Student: The target is the rab9 effector protein with kelch motifs-like isoform X1 from Caretta caretta, possibly just one domain of it: MSARHTHNSSKMALASGHWIRKEVIGDSPSPRHGHALTMAGNIAFVFGGCSICNTFDDQQIYFNDFYMLTITLTDLTWERIPHDGHIPCAREGHTLCVVRGKIYLFGGCSTQDAKECLPGVYSFNLTRTFSSH

The starting design is a 65-residue minibinder: SDLDAYEQVPDVPITASPKGDELTARLVARDRDGDRREITLTVEPDDDGRWWMNAFVGDRPIPDR

How does it sit?

Tutor: Its fourth strand runs alongside a target strand, with binder W51, M53, A55, V57 and D59 making backbone hydrogen bonds to target V24, K22, I20, H18 and S16, respectively. Its other strands cover a hydrophobic patch that includes target L37, M39, L69, I71 and L73. Every structure and outcome here is computed rather than measured, with binding judged from predicted interfaces.

Student: The first round is P45Q+G58P. Binder P45 has no steady contact, and G58 only grazes target S16 and G17. What happens?

Tutor: The pair is expected to enhance affinity and becomes the best design so far. Q45 hydrogen-bonds to the backbone of target P29 and rests on P31, while P58 remains peripheral. Binder E44 also gains a salt bridge to target R21. Glutamine offers a donor that proline lacks, and P58 may stiffen the strand's end, but their contributions cannot be separated.

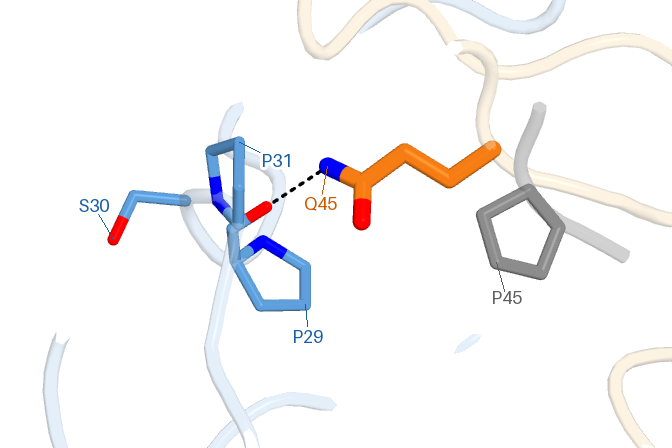
P45Q beside target P29, S30 and P31, with the old side chain gray, the new one orange and target residues blue. These views use one predicted model apiece and draw its polar contacts as dashes; the text counts only contacts that most of the models share.

Student: Next is V43Y+N54V. V43 lies against target L69, while N54 touches target W19 and hydrogen-bonds to R21.

Tutor: This is a far poorer predicted binder, with no reliable placement on the target. Valine cannot keep that side-chain hydrogen bond, and tyrosine may be too bulky, though both explanations are guesses.

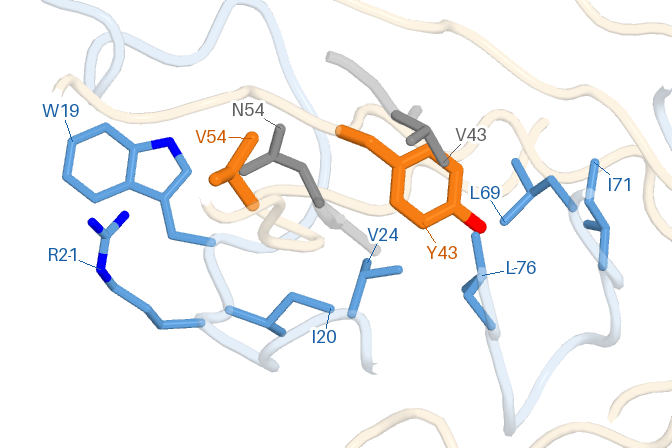
V43Y+N54V with target W19, R21 and L69.

Student: What about L3M+E7F? L3 contacts target I20 and L73, and E7 just brushes L73.

Tutor: Affinity is expected to fall sharply. M3 keeps both partners and F7 settles on target L73, while binder L23 loses target A44. These small shifts do not explain so large a drop.

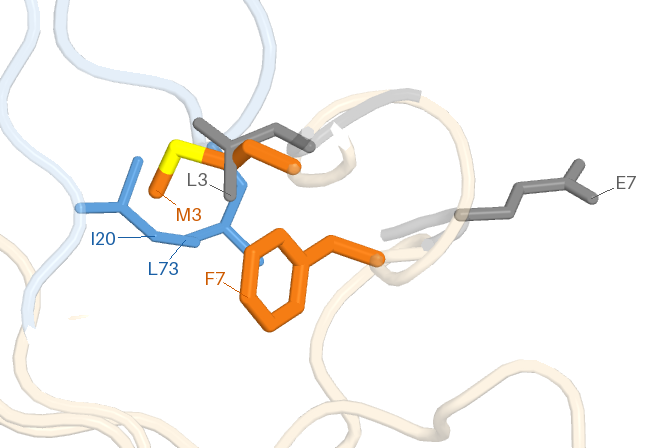
L3M+E7F with target I20 and L73.

Student: In D2M+I14D, the old D2 touches target I20, and I14 touches target N42 and T72.

Tutor: That makes a poorer predicted binder. M2 still reaches target I20, but D14 has no lasting partner. Exchanging a packed side chain for a charge may cost more than new contacts with target I71 and T72 elsewhere return.

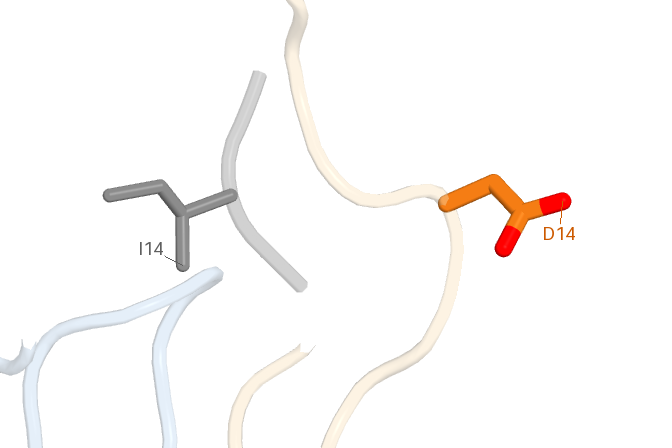
I14D, with the old binder laid onto the new pose and no target residue close enough to draw.

Student: And E44S+V57W? E44 has that salt bridge to target R21, and V57 pairs with and leans on target H18.

Tutor: The mutations are expected to reduce affinity. W57 holds target H18 and adds L73, but S44 makes no steady contact, and binder N54 loses its hydrogen bond to target R21. Leaving that arginine without both polar partners plausibly outweighs the added packing.

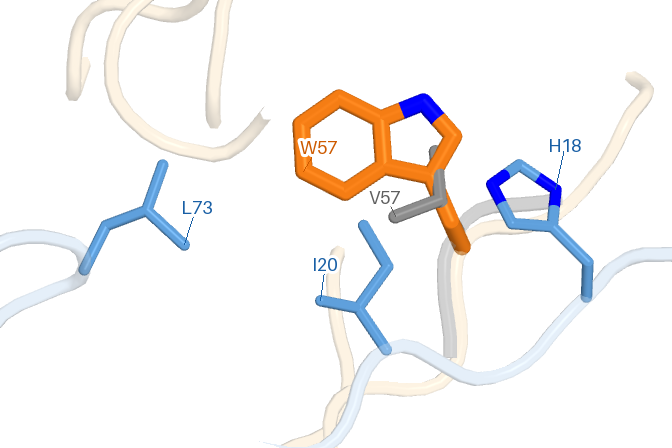
V57W with target H18, I20 and L73.

Student: Then comes M53I+A55G. Their backbones bond to target K22 and I20, respectively, and M53 also packs against target K22 and L76.

Tutor: The result is a much poorer predicted binder. Both backbone bonds survive, while I53 keeps target L76 and trades K22 packing for V24. Glycine's flexibility may weaken the paired strand, although the isoleucine could share the blame.

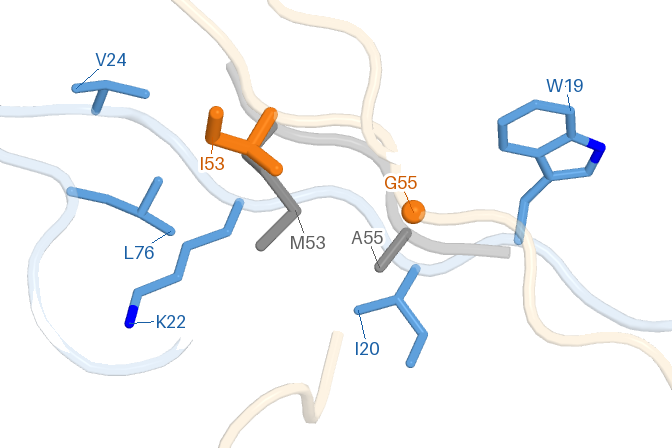
M53I+A55G with target I20, K22, V24 and L76.

Student: How does Y6F+Q8L+I14L+Q45R fare? Y6 skims target H18 and L73, Q8 skims T72 and L73, I14 contacts N42 and T72, and Q45 holds P29 and P31.

Tutor: It is expected to reduce affinity. R45 preserves the glutamine's contacts, while F6 meets target T72 and L73, L8 meets G41, and L14 moves to M39. The binder shifts, giving up target L37 and A44, so the new hydrophobic contacts may come at the expense of the original fit.

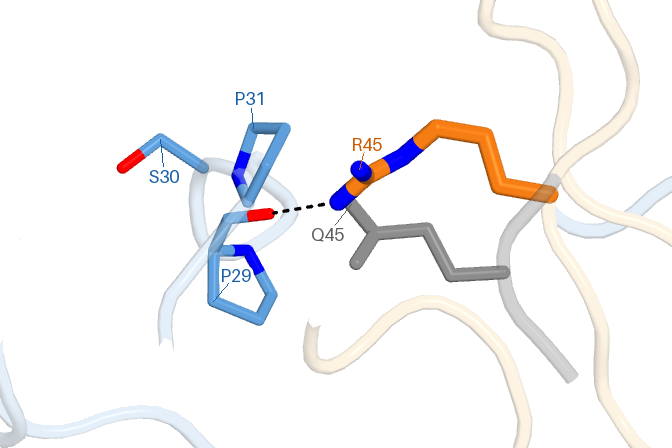
Q45R with target P29, S30 and P31.

Student: Now Y6I+Q8S+S17F+W52E. Y6 and Q8 have those same light contacts, S17 grazes target M39, and W52 lies across target R21, K22 and E23.

Tutor: A large reduction in affinity is expected. The pose moves again, with I6 on target I71 and T72, S8 on G41, and F17 just reaching G34 and H35. E52 only brushes target R21. Losing tryptophan's broad face, which suits long charged side chains, is one likely cost.

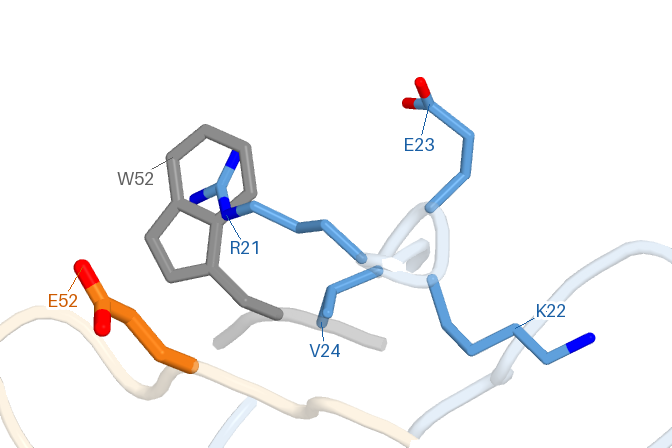
W52E with target R21, K22, E23 and V24.

Student: What of L23I+L27V? L23 sits on target L37 and A44, and L27 on target T72 and L73.

Tutor: This is a better predicted binder, and both mutations carry into the best design so far. I23 keeps target L37, and V27 keeps target L73. No added contact explains the gain, but beta-branched residues favor strands and may steady the binder's sheet.

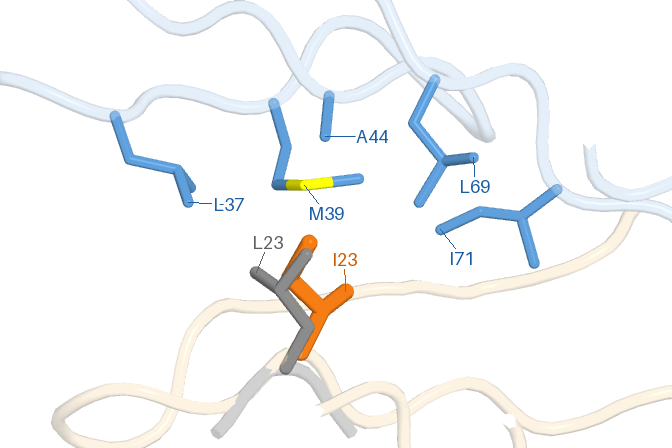
L23I with target L37, M39, A44, L69 and I71.

Student: Next, I14D+P18A+A55M+F56K. I14 touches target N42, P18 touches L37, A55 pairs with I20, and F56 covers target A15 through W19.

Tutor: Together they are expected to reduce affinity greatly. D14 makes only glancing contact, A18 keeps target L37, and M55 adds packing on target I20 and L73. K56 retains only target W19, so losing the ring's wide coverage probably contributes.

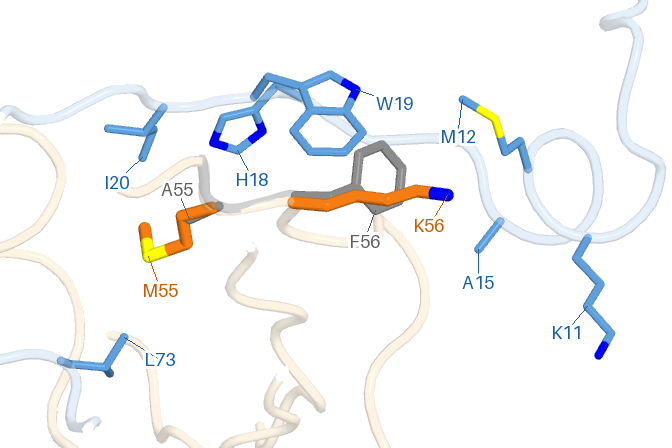
A55M+F56K with target A15, H18, W19, I20 and L73.

Student: With E44G+V57F, the starting contacts are again E44's bridge to target R21 and V57's hold on target H18.

Tutor: It is a poorer predicted binder. F57 extends to target I20 and L73, but G44 touches nothing consistently, and contacts with target S16, P31 and L69 slip. Both aromatics at 57 come with removal of E44, so either position could be responsible.

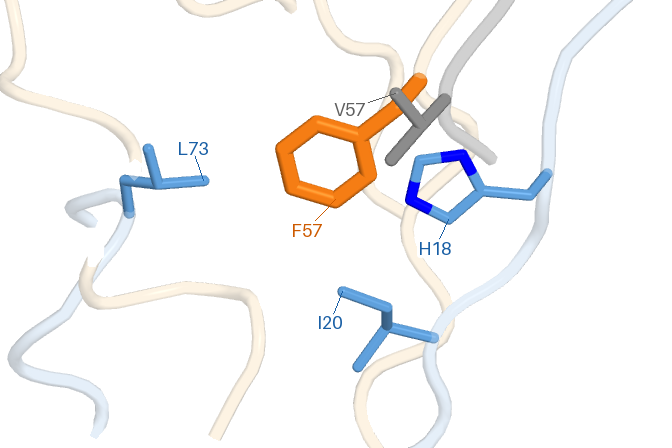
V57F with target H18, I20 and L73.

Student: And P18A+L41M+M53L+N54D? P18 rests on target L37, L41 grazes I71 through L73, M53 contacts K22 and L76, and N54 touches W19 while hydrogen-bonding to R21.

Tutor: This set is expected to enhance affinity, and all four join the best design so far. A18 meets target M39, M41 reaches L73 and L76, and L53 preserves the methionine's contacts. D54 keeps target W19 and forms a salt bridge with R21. Binder D21 also bonds to target H35, and binder I23 gains target A44 and I71, though some other packing is lost. Charge pairing and a closer hydrophobic fit may both help.

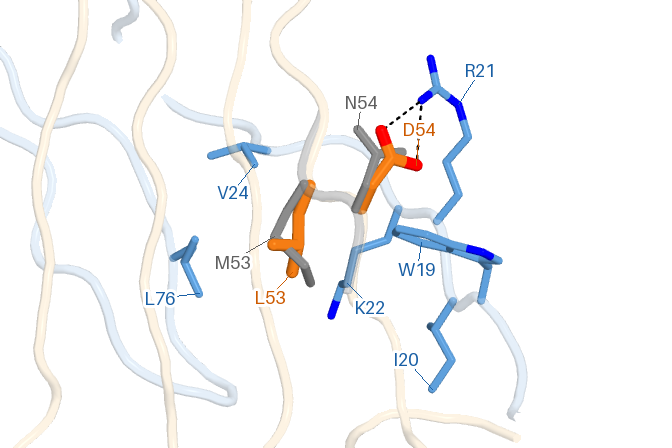
M53L+N54D with target W19, R21, K22 and L76.

Student: What about F56T+P58Q? F56 spans target A15 through W19, while P58 lightly touches S16 and G17.

Tutor: Affinity is expected to drop. T56 only skims target H18 and W19, and Q58 has no steady partner. Binder D54 loses target W19, and binder D59 loses a hydrogen bond to target S16, suggesting this end of the strand loosens.

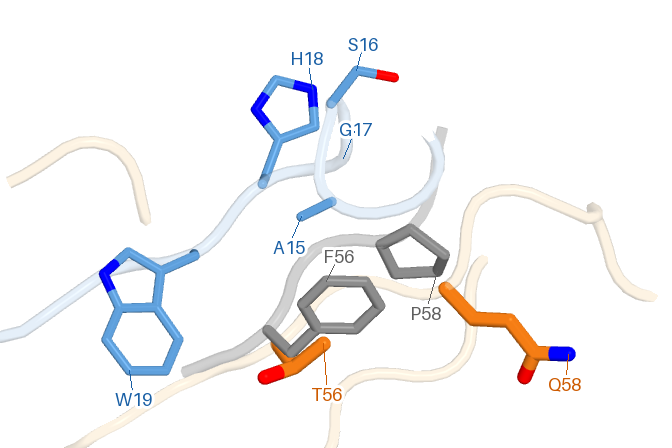
F56T+P58Q with target A15 through W19.

Student: Then L3I+L53I+D54E+A55G. L3 packs on target I20, L53 on K22 and L76, D54 holds W19 and R21, and A55 pairs with I20.

Tutor: That gives a far poorer predicted binder. I3 adds target K22 and L73, and I53 adds V24. E54 keeps the salt bridge but leaves target W19, while binder I23 and M41 lose packing. I53 and G55 appear together again, so they are suspects, though neither is isolated.

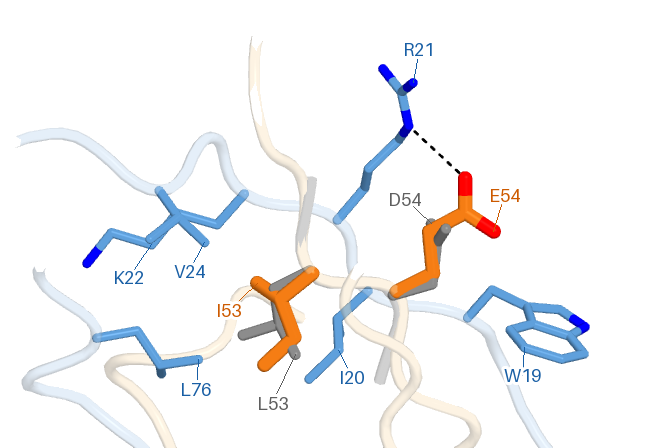
L53I+D54E with target W19, R21, K22, V24 and L76.

Student: How about G20I+D21F+V43L+A55V? G20 brushes target L37, D21 hydrogen-bonds to H35, V43 grazes V24, L69 and L76, and A55 pairs with I20.

Tutor: These are expected to reduce affinity substantially. The new isoleucine's backbone bonds to target H35, F21 spreads over target P29, R32, H35 and V46, L43 packs more widely, and V55 presses on target I20. Binder I23 loses target A44 and I71, so the extra bulk may disturb the fit.

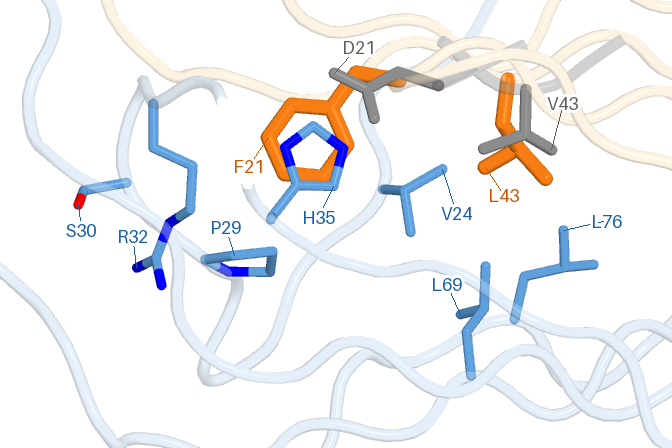
D21F+V43L with target V24, P29, R32, H35, L69 and L76.

Student: In D21W+F56V, the old residues are D21, bonded to target H35, and F56, covering target A15 through W19.

Tutor: The design is a poorer predicted binder. W21 touches target P29, R32, H35, L37 and V46 but forfeits the hydrogen bond, and V56 scarcely reaches H18 and W19. The new ring apparently cannot make up for those losses.

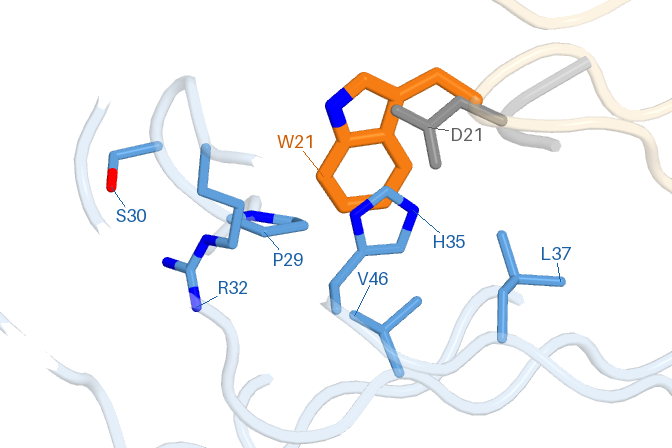
D21W with target P29, R32, H35, L37 and V46.

Student: Next is D21S+L53F+F56E+D59N. D21 holds target H35, L53 contacts K22 and L76, F56 covers A15 through W19, and D59 bonds to S16 and touches G17.

Tutor: The combination is expected to reduce affinity. S21 and N59 preserve the hydrogen bonds, and F53 adds target V24. However, E56 keeps only target W19, and binder I23 loses target M39, A44 and I71. That lost packing is a plausible cause.

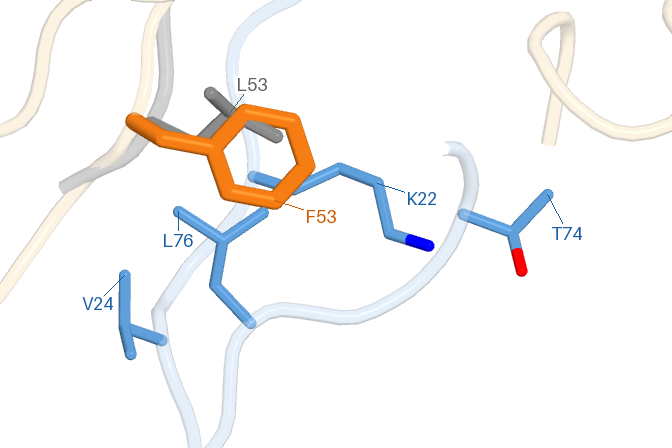
L53F with target K22, V24, T74 and L76.

Student: And L3G+D54L? L3 lies on target I20, and D54 touches target W19 and bridges to R21.

Tutor: Lower affinity is expected. G3 has no steady contact, and L54 touches both target residues but cannot pair with the arginine's charge. Either loss could matter.

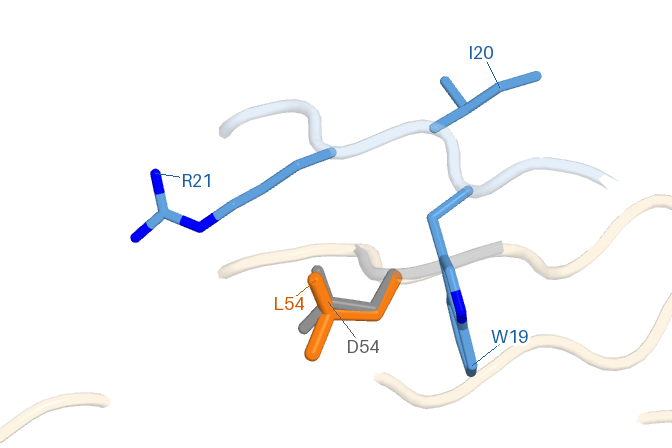
D54L with target W19, I20 and R21.

Student: What does I14L+W52H do? I14 contacts target N42, and W52 covers target R21, K22 and E23.

Tutor: It yields a poorer predicted binder. L14 adds target T72, but H52 keeps only target R21, and binder Q45 loses its bond to target P29. As with glutamate, a smaller side chain at 52 seems to cover too little.

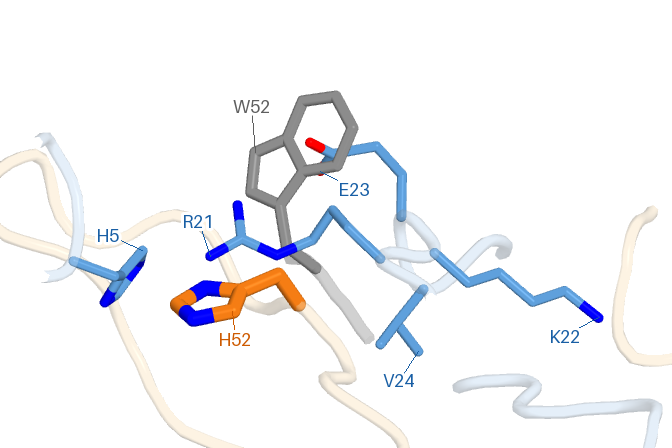
W52H with target R21, K22, E23 and V24.

Student: Which design is best overall?

Tutor: The one combining P45Q+G58P, L23I+L27V and P18A+L41M+M53L+N54D. It is a far better predicted binder than the start, with a confidently modelled interface.

Its sequence is: SDLDAYEQVPDVPITASAKGDEITARVVARDRDGDRREITMTVEQDDDGRWWLDAFVPDRPIPDR

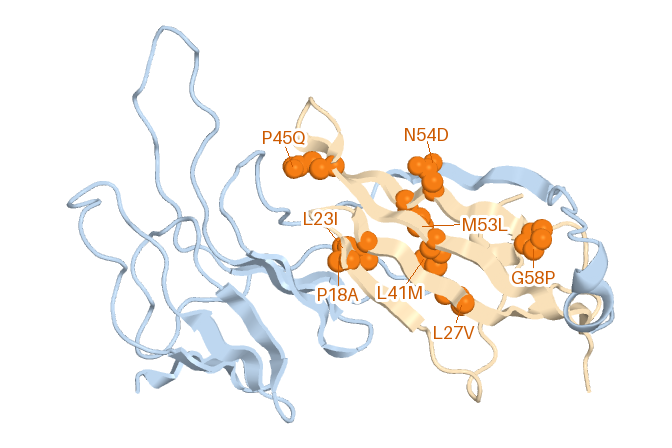
The whole final complex, with the target pale blue, the binder pale orange and side chains that differ from the start as orange spheres.

Student: So what does this target want from a binder?

Tutor: The predictions favor a strand paired along target S16 to V24, carrying large aromatics at binder 51, 52 and 56. W51 meets target S28, P29 and W78, W52 covers R21 through E23, and F56 covers A15 through W19. Between them, they favor leucine at 53, a short acid at 54 facing target R21, and alanine at 55, followed by valine at 57.

Over the hydrophobic patch, they favor aliphatic side chains: binder A18, I23, V27 and M41 against target L37, M39, A44, I71, L73 and L76, with binder L3 and I14 at the margins. Polar partners complete the interface, with binder D21 at target H35, Q45 at P29, R50 at E23 and D59 at S16.

They disfavor designs that shrink 52 or 56, put glycine or larger residues at 55, remove the polar group at 54, or add bulk at 21 or 43. Mutations always come in groups here, so each preference is an inference, but extra contacts repeatedly fail to improve predicted affinity when existing packing is lost.